Mutations in a designed minibinder against a bacterial polymerase nucleotidyl transferase domain-containing protein

Target sequence: MAAEKTKLIKTIDKFIKETNKRFAIKRVVLFGSFVDGRYKKYSDIDLAVVSDGFKNMNYFDRLVALGTIAWKTKTTEIEALGFTEKEYKKADDMDILGEIKKNGKIIYENTALYRRNKDSAK

Starting binder sequence (89 residues): MSVEELKEELEKVAEILSKVLAKVDFPEEDEEKIKELKKKIDELVAKAEKIDPATFMRQALKILLEVVRFMFENEPYYEEFEKIAKEMR

Modelled complex:
């Protein structure tokens, strides 16, 4: 595995860990040029962060909050979009989240949801 | 996410950029970048009903990300951006 891929994974993990402290992350989807194989040198890392912590925030405030985290953790290569679970489930092919959902790769899911589902007997 | 909600957010951000330009004495290159971002916003808003919703939303989120990146790349001005944004909320 190339040194660049290892640095990428560490950058994403650092961002996710810090983001999870403020927004209980349900899942993170990697999309854009890294998923499509069309990446260019110095491309940003496109992430969609799904959390119900965004539900009373407009899109710009979500971007500012996620950008603040990236800045504080020195992971500014990451361009993160924030969505609620409701928005994620309702997305279809006619909007950008629908494209992210269809073409992106889930790289993180919250294991706490598994425990709650298990307690509910499935 | 509706086109109308995102259009309104873009208009609000354009106002923030205008107020920051009036209040802060930026170096020429930074001032030109802010004017460019505002122009991109105004142009996208003007054609919102002429392009498909998915394209509009993708372009809108991209421009908003550019604004956020500018705010953090120019850290001395970040507090003024946040101050003005709070006043408009």
């Amino acid at each position: 595995m190339a040194a660049e891929k290892t640095k990428l994974i560490k950058t994403i993990d650092k961002f996710i860990k810090e983001t999870n402290k403020r927004f209980a992350i349900k899942r993170v989807v990697l999309f854009g040029s890294f998923v499509d194989g069309r990446y260019k040198k110095y491309s940003d890392i496109d992430l969609a962060v799904v959390s119900d912590g965004f539900k009373n925030m407009n899109y710009f405030d979500r971007l500012v909050a996620l950008g603040t985290i990236a800045w504080k953790t020195k992971t500014t290569e990451i361009e993160a979009l924030g969505f609620t679970e409701k928005e994620y489930k309702k997305a279809d092919d006619m909007d950008i989240l629908g494209e992210i959902k269809k073409n992106g790769k889930i790289i993180y899911e919250n294991t706490a949801l598994y425990r709650r589902n298990k307690d509910s007997a499935k | 996410m509706s086109v109308e909600e995102l259009k309104e957010e873009l208009e609000k951000v354009a106002e923030i950029l205008s107020k920051v330009l009036a209040k802060v004495d930026f170096p020429e290159e930074d001032e030109e970048k802010i004017k460019e971002l505002k122009k991109k916003i105004d142009e996208l808003v003007a054609k919102a009903e002429k392009i498909d919703p998915a394209t509009f939303m993708r372009q809108a989120l991209k421009i908003l990300l550019e604004v956020v990146r500018f705010m953090f790349e120019n850290e001395p001005y970040y507090e003024e951006f946040e101050k003005i944004a709070k006043e408009m909320r």

All structures and effects described here come from computation, and none has been measured by experiment.

The first variant carries L61D, which is predicted to make the starting binder bind the target worse. Leu61, in the binder's third helix, lies against target Tyr59 and Ile96. Asp61 hydrogen bonds to target Tyr59 and reaches Leu81 but leaves Ile96, and binder Glu9 loses its hydrogen bonds to the target backbone. Placing a carboxylate among largely nonpolar neighbors probably costs more than the new hydrogen bond returns. Leu61 is kept.

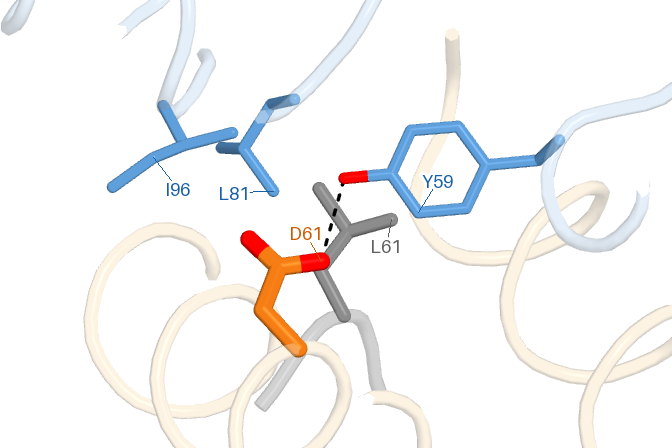
L61D beside target Tyr59, Leu81 and Ile96, with the old side chain in gray, the new one in orange and target residues in blue. Here and below, any dashes link polar atoms that lie close in one sampled model; a bond that most other predictions lack is treated as absent in the text.

Given V13M, predicted binding drops relative to the starting design. Val13, in the binder's first helix, touches target Phe60, and the longer methionine finds no further partner. Elsewhere, binder Lys62 gains a salt bridge to target Glu79, while binder Tyr78 loses its hydrogen bond to target Thr68. These changes do not clearly explain the result, although a compact side chain may fit better here. The mutation is discarded.

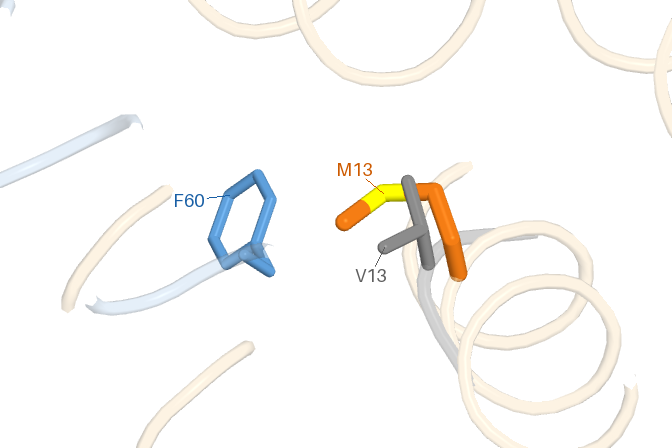
V13M beside target Phe60.

With E9D installed, the binder is expected to be superior to the starting design. Glu9, in the first helix, hydrogen bonds to the backbone of target Tyr59 and Phe60, at the beginning of a target helix. Asp9 preserves these bonds and the contact with target Asn58 but no longer packs against Tyr59, which now hydrogen bonds to binder Glu5. A carboxylate suits the exposed backbone amides at the start of a helix, and the shorter side chain may engage them with less loss of flexibility. This variant becomes the best design so far.

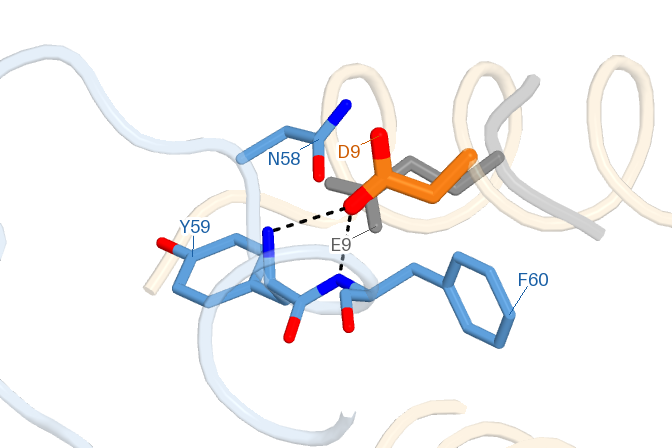
E9D with target Asn58, Tyr59 and Phe60.

Together, D25K, L65K, F72N and Y78F make the binder bind far worse in the prediction than the E9D design. In the third helix, Lys65 forms salt bridges with target Asp46 and Glu79 but gives up the leucine's contact with target Leu63. Asn72 only grazes target Gly67 and Trp71, where Phe72 rests on both and on Thr68. Binder position 78 is marginal with either side chain, and loop position 25 has no stable contact. Lost nonpolar packing plausibly outweighs the new charge pairs, but no single mutation can be blamed. None is retained.

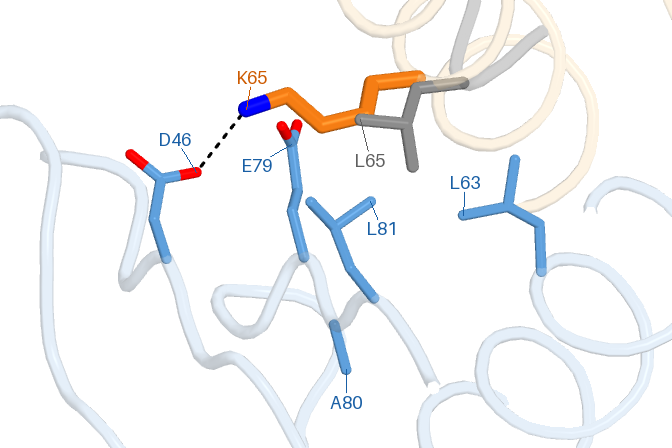
L65K with target Asp46, Leu63, Glu79 and Leu81.

Predicted binding also falls steeply given A54E, L65E, M71I and E75M. Glu65 loses the leucine's packing on target Leu63 and Leu81 and brings a negative charge close to target Glu79. Glu54 sits at the edge of target Met94 and the acidic Asp95, and Ile71 loses the methionine's contact with target Val64. Met75 meets target Trp71 much as Glu75 does. Charge repulsion and poorer packing are both likely contributors, and the E9D design remains the best so far.

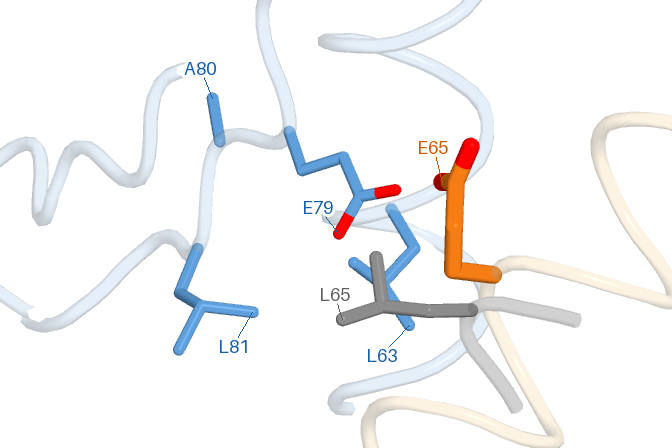
L65E with target Leu63, Glu79 and Leu81.

With L64K installed, the binder is predicted to be markedly inferior. Leu64, in the third helix, sits against target Phe60 and Leu63. The lysine variant yields no reliable model of the complex, so its contacts cannot be described. The likely difficulty is that a charged amine would have to shed water to enter this hydrophobic site. Leu64 stays.

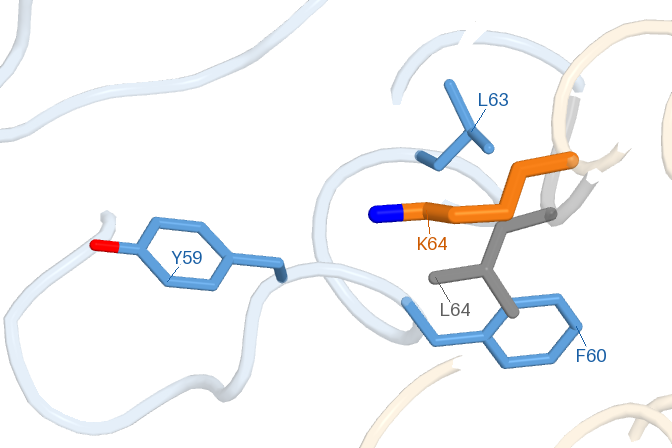
L64K with target Tyr59, Phe60 and Leu63.

A54L makes the binder bind better in the model than the best design so far. Ala54, near the beginning of the third helix, touches only target Met94. Leu54 instead reaches target Asp95, Ile96 and Glu99, and binder Glu5 gains packing against target Tyr59. The larger nonpolar side chain appears to cover surface that alanine cannot reach, without adding charge near the acidic residues. A54L is carried forward alongside E9D.

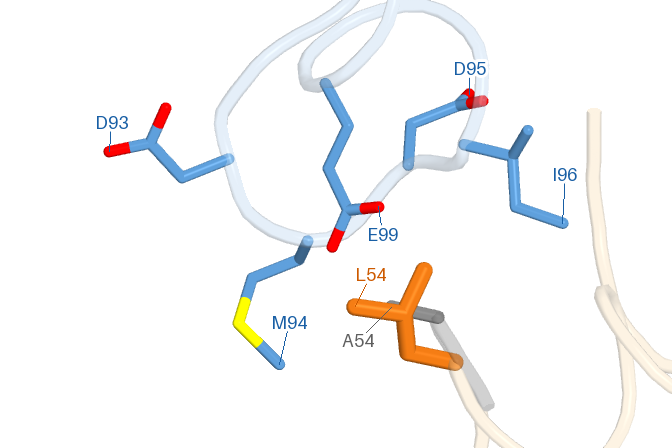
A54L with target Met94, Asp95, Ile96 and Glu99.

Given L65M, R69Y, F72N and E75P, computed binding drops sharply from that of the E9D and A54L design. Met65 extends from target Leu63 to Glu79 and Leu81, but Tyr69 replaces the arginine's salt bridge to target Glu79 with simple packing. Asn72 makes hydrogen bonds with target Gly67 and Trp71 while losing the phenylalanine's packing on Gly67 and Thr68. Pro75 still touches target Trp71, though proline may strain the binder's fourth helix. Any of these costs could contribute, and the set is discarded.

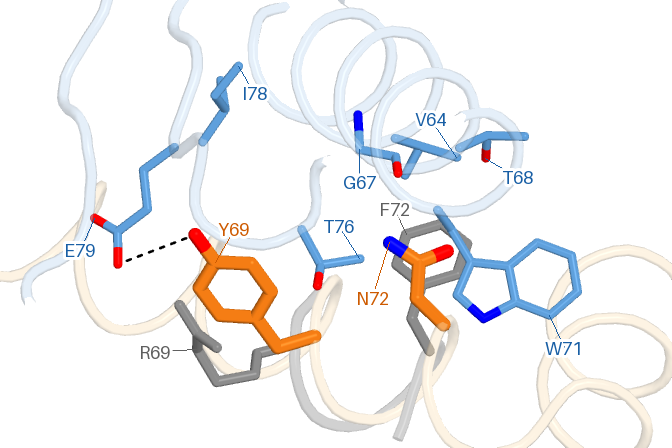
F72N and R69Y with target Gly67, Thr68, Trp71 and Glu79.

With E5N, V13M, R58Y and L61A installed, the binder is expected to be far inferior to the best design so far. Tyr58 gives up the arginine's salt bridge to target Glu99 and lies against target Phe31, Asp46 and Ile96. Ala61 touches target Leu81 in place of Ile96, Asn5 hardly reaches target Tyr59, and Met13 stays on target Phe60. The binder also shifts on the target, so that Asp9 loses its hydrogen bond to the target Tyr59 backbone and Val67 leaves target Phe60. The changes at 58 and 61 may loosen an anchor, although V13M is already unfavorable alone. None is kept.

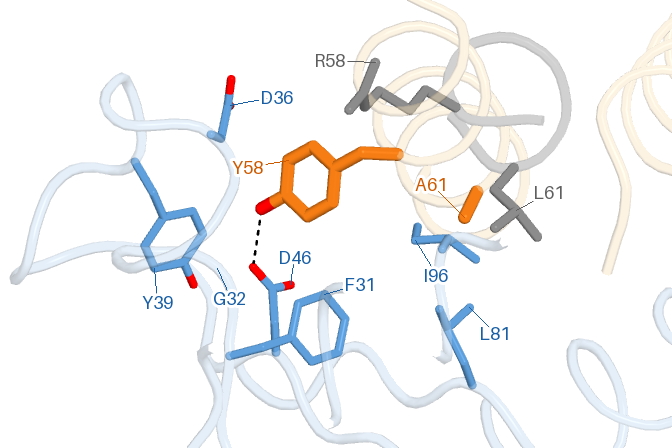
R58Y and L61A with target Phe31, Asp46, Leu81 and Ile96.

The combination E5G, K12S, F72L and Y78F is predicted to make the binder bind better than the E9D and A54L design. Leu72 keeps the phenylalanine's contacts with target Gly67, Thr68 and Trp71. Phe78, in the fourth helix, trades the tyrosine's hydrogen bond to target Thr68 for packing on target Val64. In the first helix, Gly5 largely withdraws from target Tyr59, and Ser12 drops the lysine's already faint contacts. Binder Ser2 gains a backbone hydrogen bond to target Tyr59 and binder Phe81 reaches target Phe60, while a few other contacts disappear, including the salt bridge from binder Arg89 to target Asp61. A better nonpolar fit along the target helix is plausible, but the gain belongs to the group as a whole. All four mutations join the best design so far.

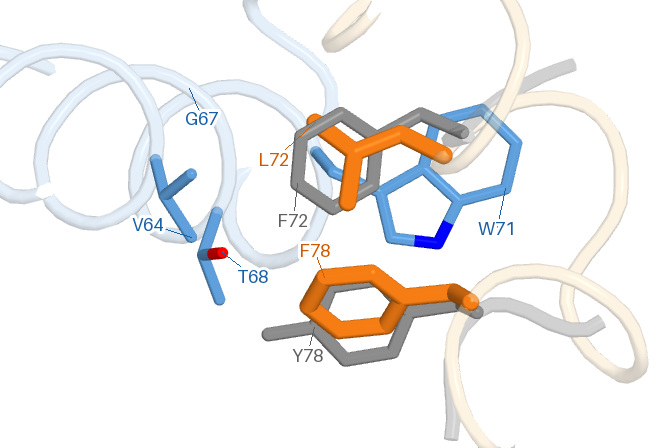
F72L and Y78F with target Val64, Gly67, Thr68 and Trp71.

Against this new reference, predicted binding drops heavily given M1K, D9I, L64M and L72F. Lys1 has no stable contact, whereas Met1 lies on target Tyr59 and Phe83 and makes a backbone hydrogen bond to target Asp95. Ile9 remains near target Asn58 and Tyr59, but its side chain cannot form the aspartate's hydrogen bonds. Met64 and Phe72 keep the same partners as the leucines they replace. The losses at binder positions 1 and 9 are therefore the likeliest causes, though neither is tested alone. The variant is set aside.

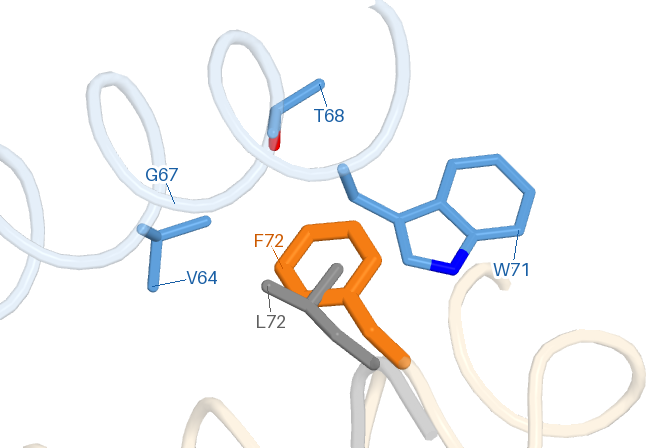
L72F with target Gly67, Thr68 and Trp71.

With V68H installed, the binder is modelled as inferior. Val68, in the third helix, nestles against target Phe60, Leu63 and Val64. His68 retains only Val64 of these and reaches toward target Gly67, while binder Leu72 loses contact with target Gly67 and Thr68. The larger, more polar ring seems to fit this hydrophobic site poorly and to disturb the next helical turn. Val68 is retained.

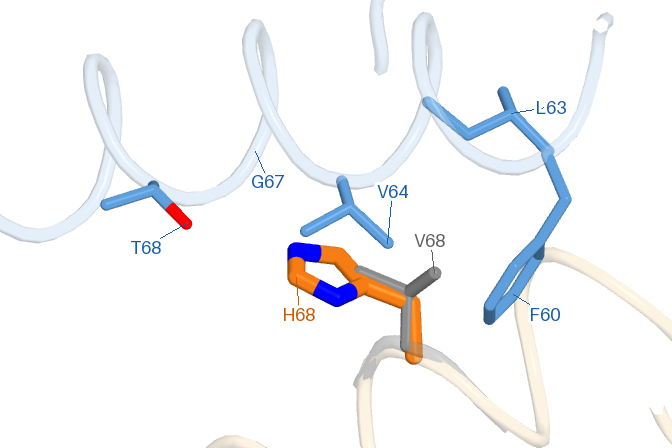
V68H with target Phe60, Leu63, Val64 and Gly67.

L61Y makes no appreciable difference to predicted binding. Tyr61 preserves the leucine's contacts with target Leu81 and Ile96 and adds target Leu63, while binder Leu54 loses contact with target Asp95. Taken with L61D, this suggests that the site accepts a large ring more readily than a short, charged side chain. The best design so far keeps Leu61.

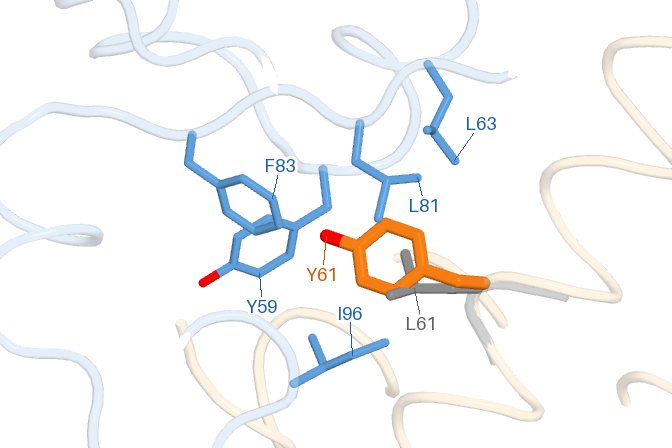
L61Y with target Leu63, Leu81 and Ile96.

Given S2Q, L65A, V68P and F78I, predicted binding drops. Ala65 scarcely reaches target Leu63 and loses target Glu79. Pro68 keeps target Phe60 and Val64 but loses Leu63, and it removes a backbone hydrogen bond donor from the third helix. Ile78 leaves target Val64, whereas Gln2 preserves the backbone hydrogen bond to target Tyr59. Thinner packing over the target helix is a reasonable explanation, and these mutations are not adopted.

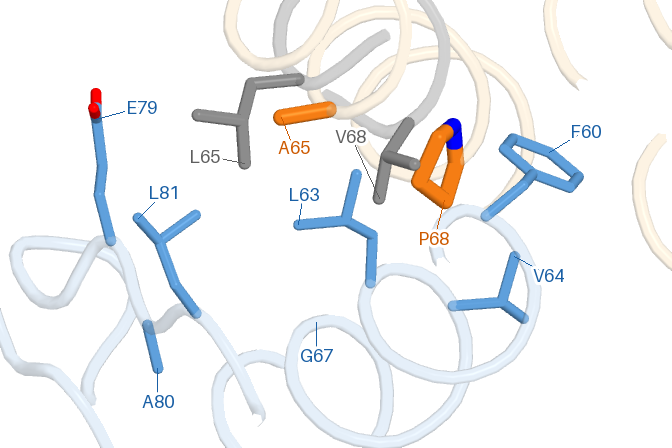
V68P and L65A with target Phe60, Leu63, Val64 and Glu79.

With S2T, K7L, E73Q and E75S installed, the binder is expected to be roughly equivalent to the best design so far. Thr2 keeps the hydrogen bond to target Tyr59, as befits an interaction made through the binder's backbone, and Gln73 touches target Trp71 as Glu73 does. Binder positions 7 and 75 have no stable contact before or after. The return of the salt bridge between binder Arg89 and target Asp61 brings no evident benefit, and the set is not carried forward.

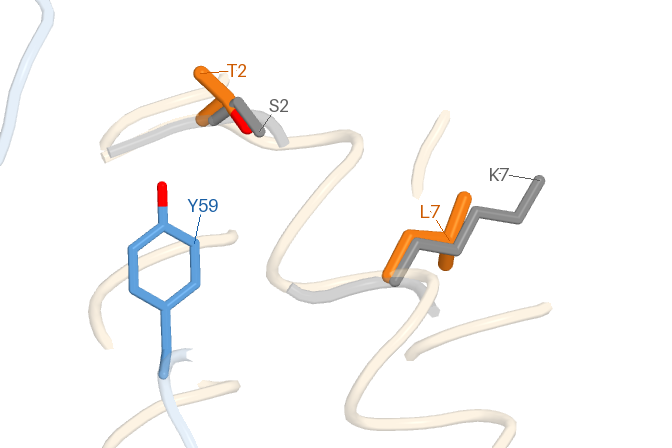
S2T and K7L with target Tyr59.

E73F leaves the binder binding about as well as before in the prediction. At the end of the third helix, Phe73 takes over the glutamate's contact with target Trp71, while binder Leu72 loses its own. The new ring may simply replace existing packing instead of adding to it. Glu73 is kept.

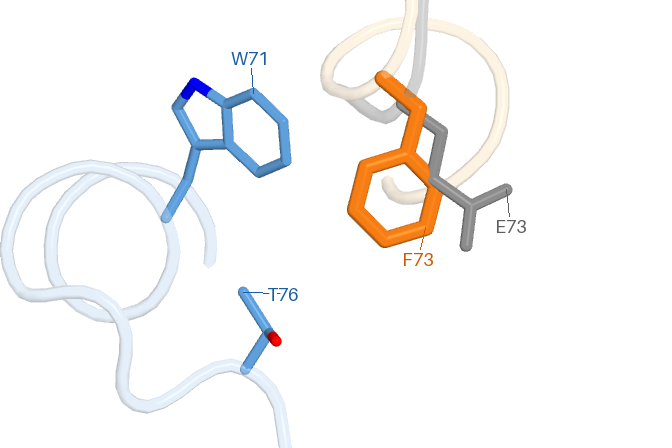
E73F with target Trp71 and Thr76.

The best design overall carries E5G, E9D, K12S, A54L, F72L and Y78F. It is predicted to bind far better than the starting design, and its interface is modelled with confidence.

Final binder sequence: MSVEGLKEDLESVAEILSKVLAKVDFPEEDEEKIKELKKKIDELVAKAEKIDPLTFMRQALKILLEVVRFMLENEPYFEEFEKIAKEMR

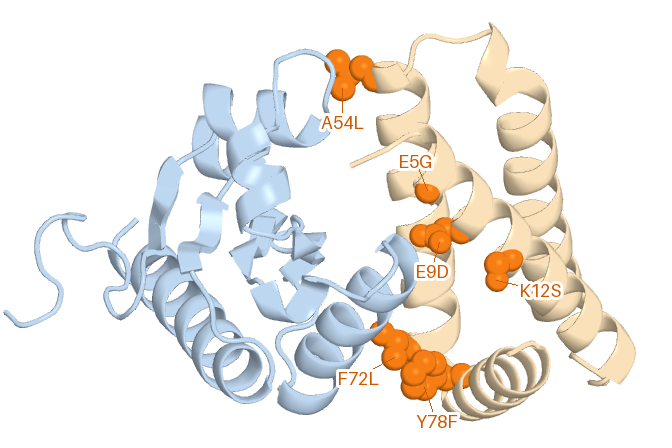
The final complex, with the target in pale blue, the binder in pale orange and the side chains that differ from the start as orange spheres.

The predictions favor a binder that covers the target's nonpolar helical face, from Tyr59 and Phe60 through Leu63 and Val64 to Trp71. Binder Leu64 and Val68 are central to this, with a compact valine preferred to methionine at position 13. Leu65, Val67, Leu72, Phe78 and Phe81 complete the surface, and Met1 and Leu6 lie on target Tyr59, although none of these is tested in isolation. Near target Leu81 and Ile96, the models favor leucine over alanine at binder position 54 and accept leucine or tyrosine at 61. The favored polar anchor is a short carboxylate, binder Asp9, directed at the backbone of target Tyr59 and Phe60, and the final design also keeps the salt bridge from binder Arg58 to target Glu99. Binder positions 2, 7, 73 and 75 appear tolerant of the mutations tried on that design.

The predictions disfavor aspartate at binder position 61, lysine at 64 and histidine at 68. Less directly, the combined variants argue against acidic side chains facing target Glu79 or Asp95, proline within the contacting helices, and exchanging nonpolar packing at positions 65 and 72 for salt bridges or hydrogen bonds.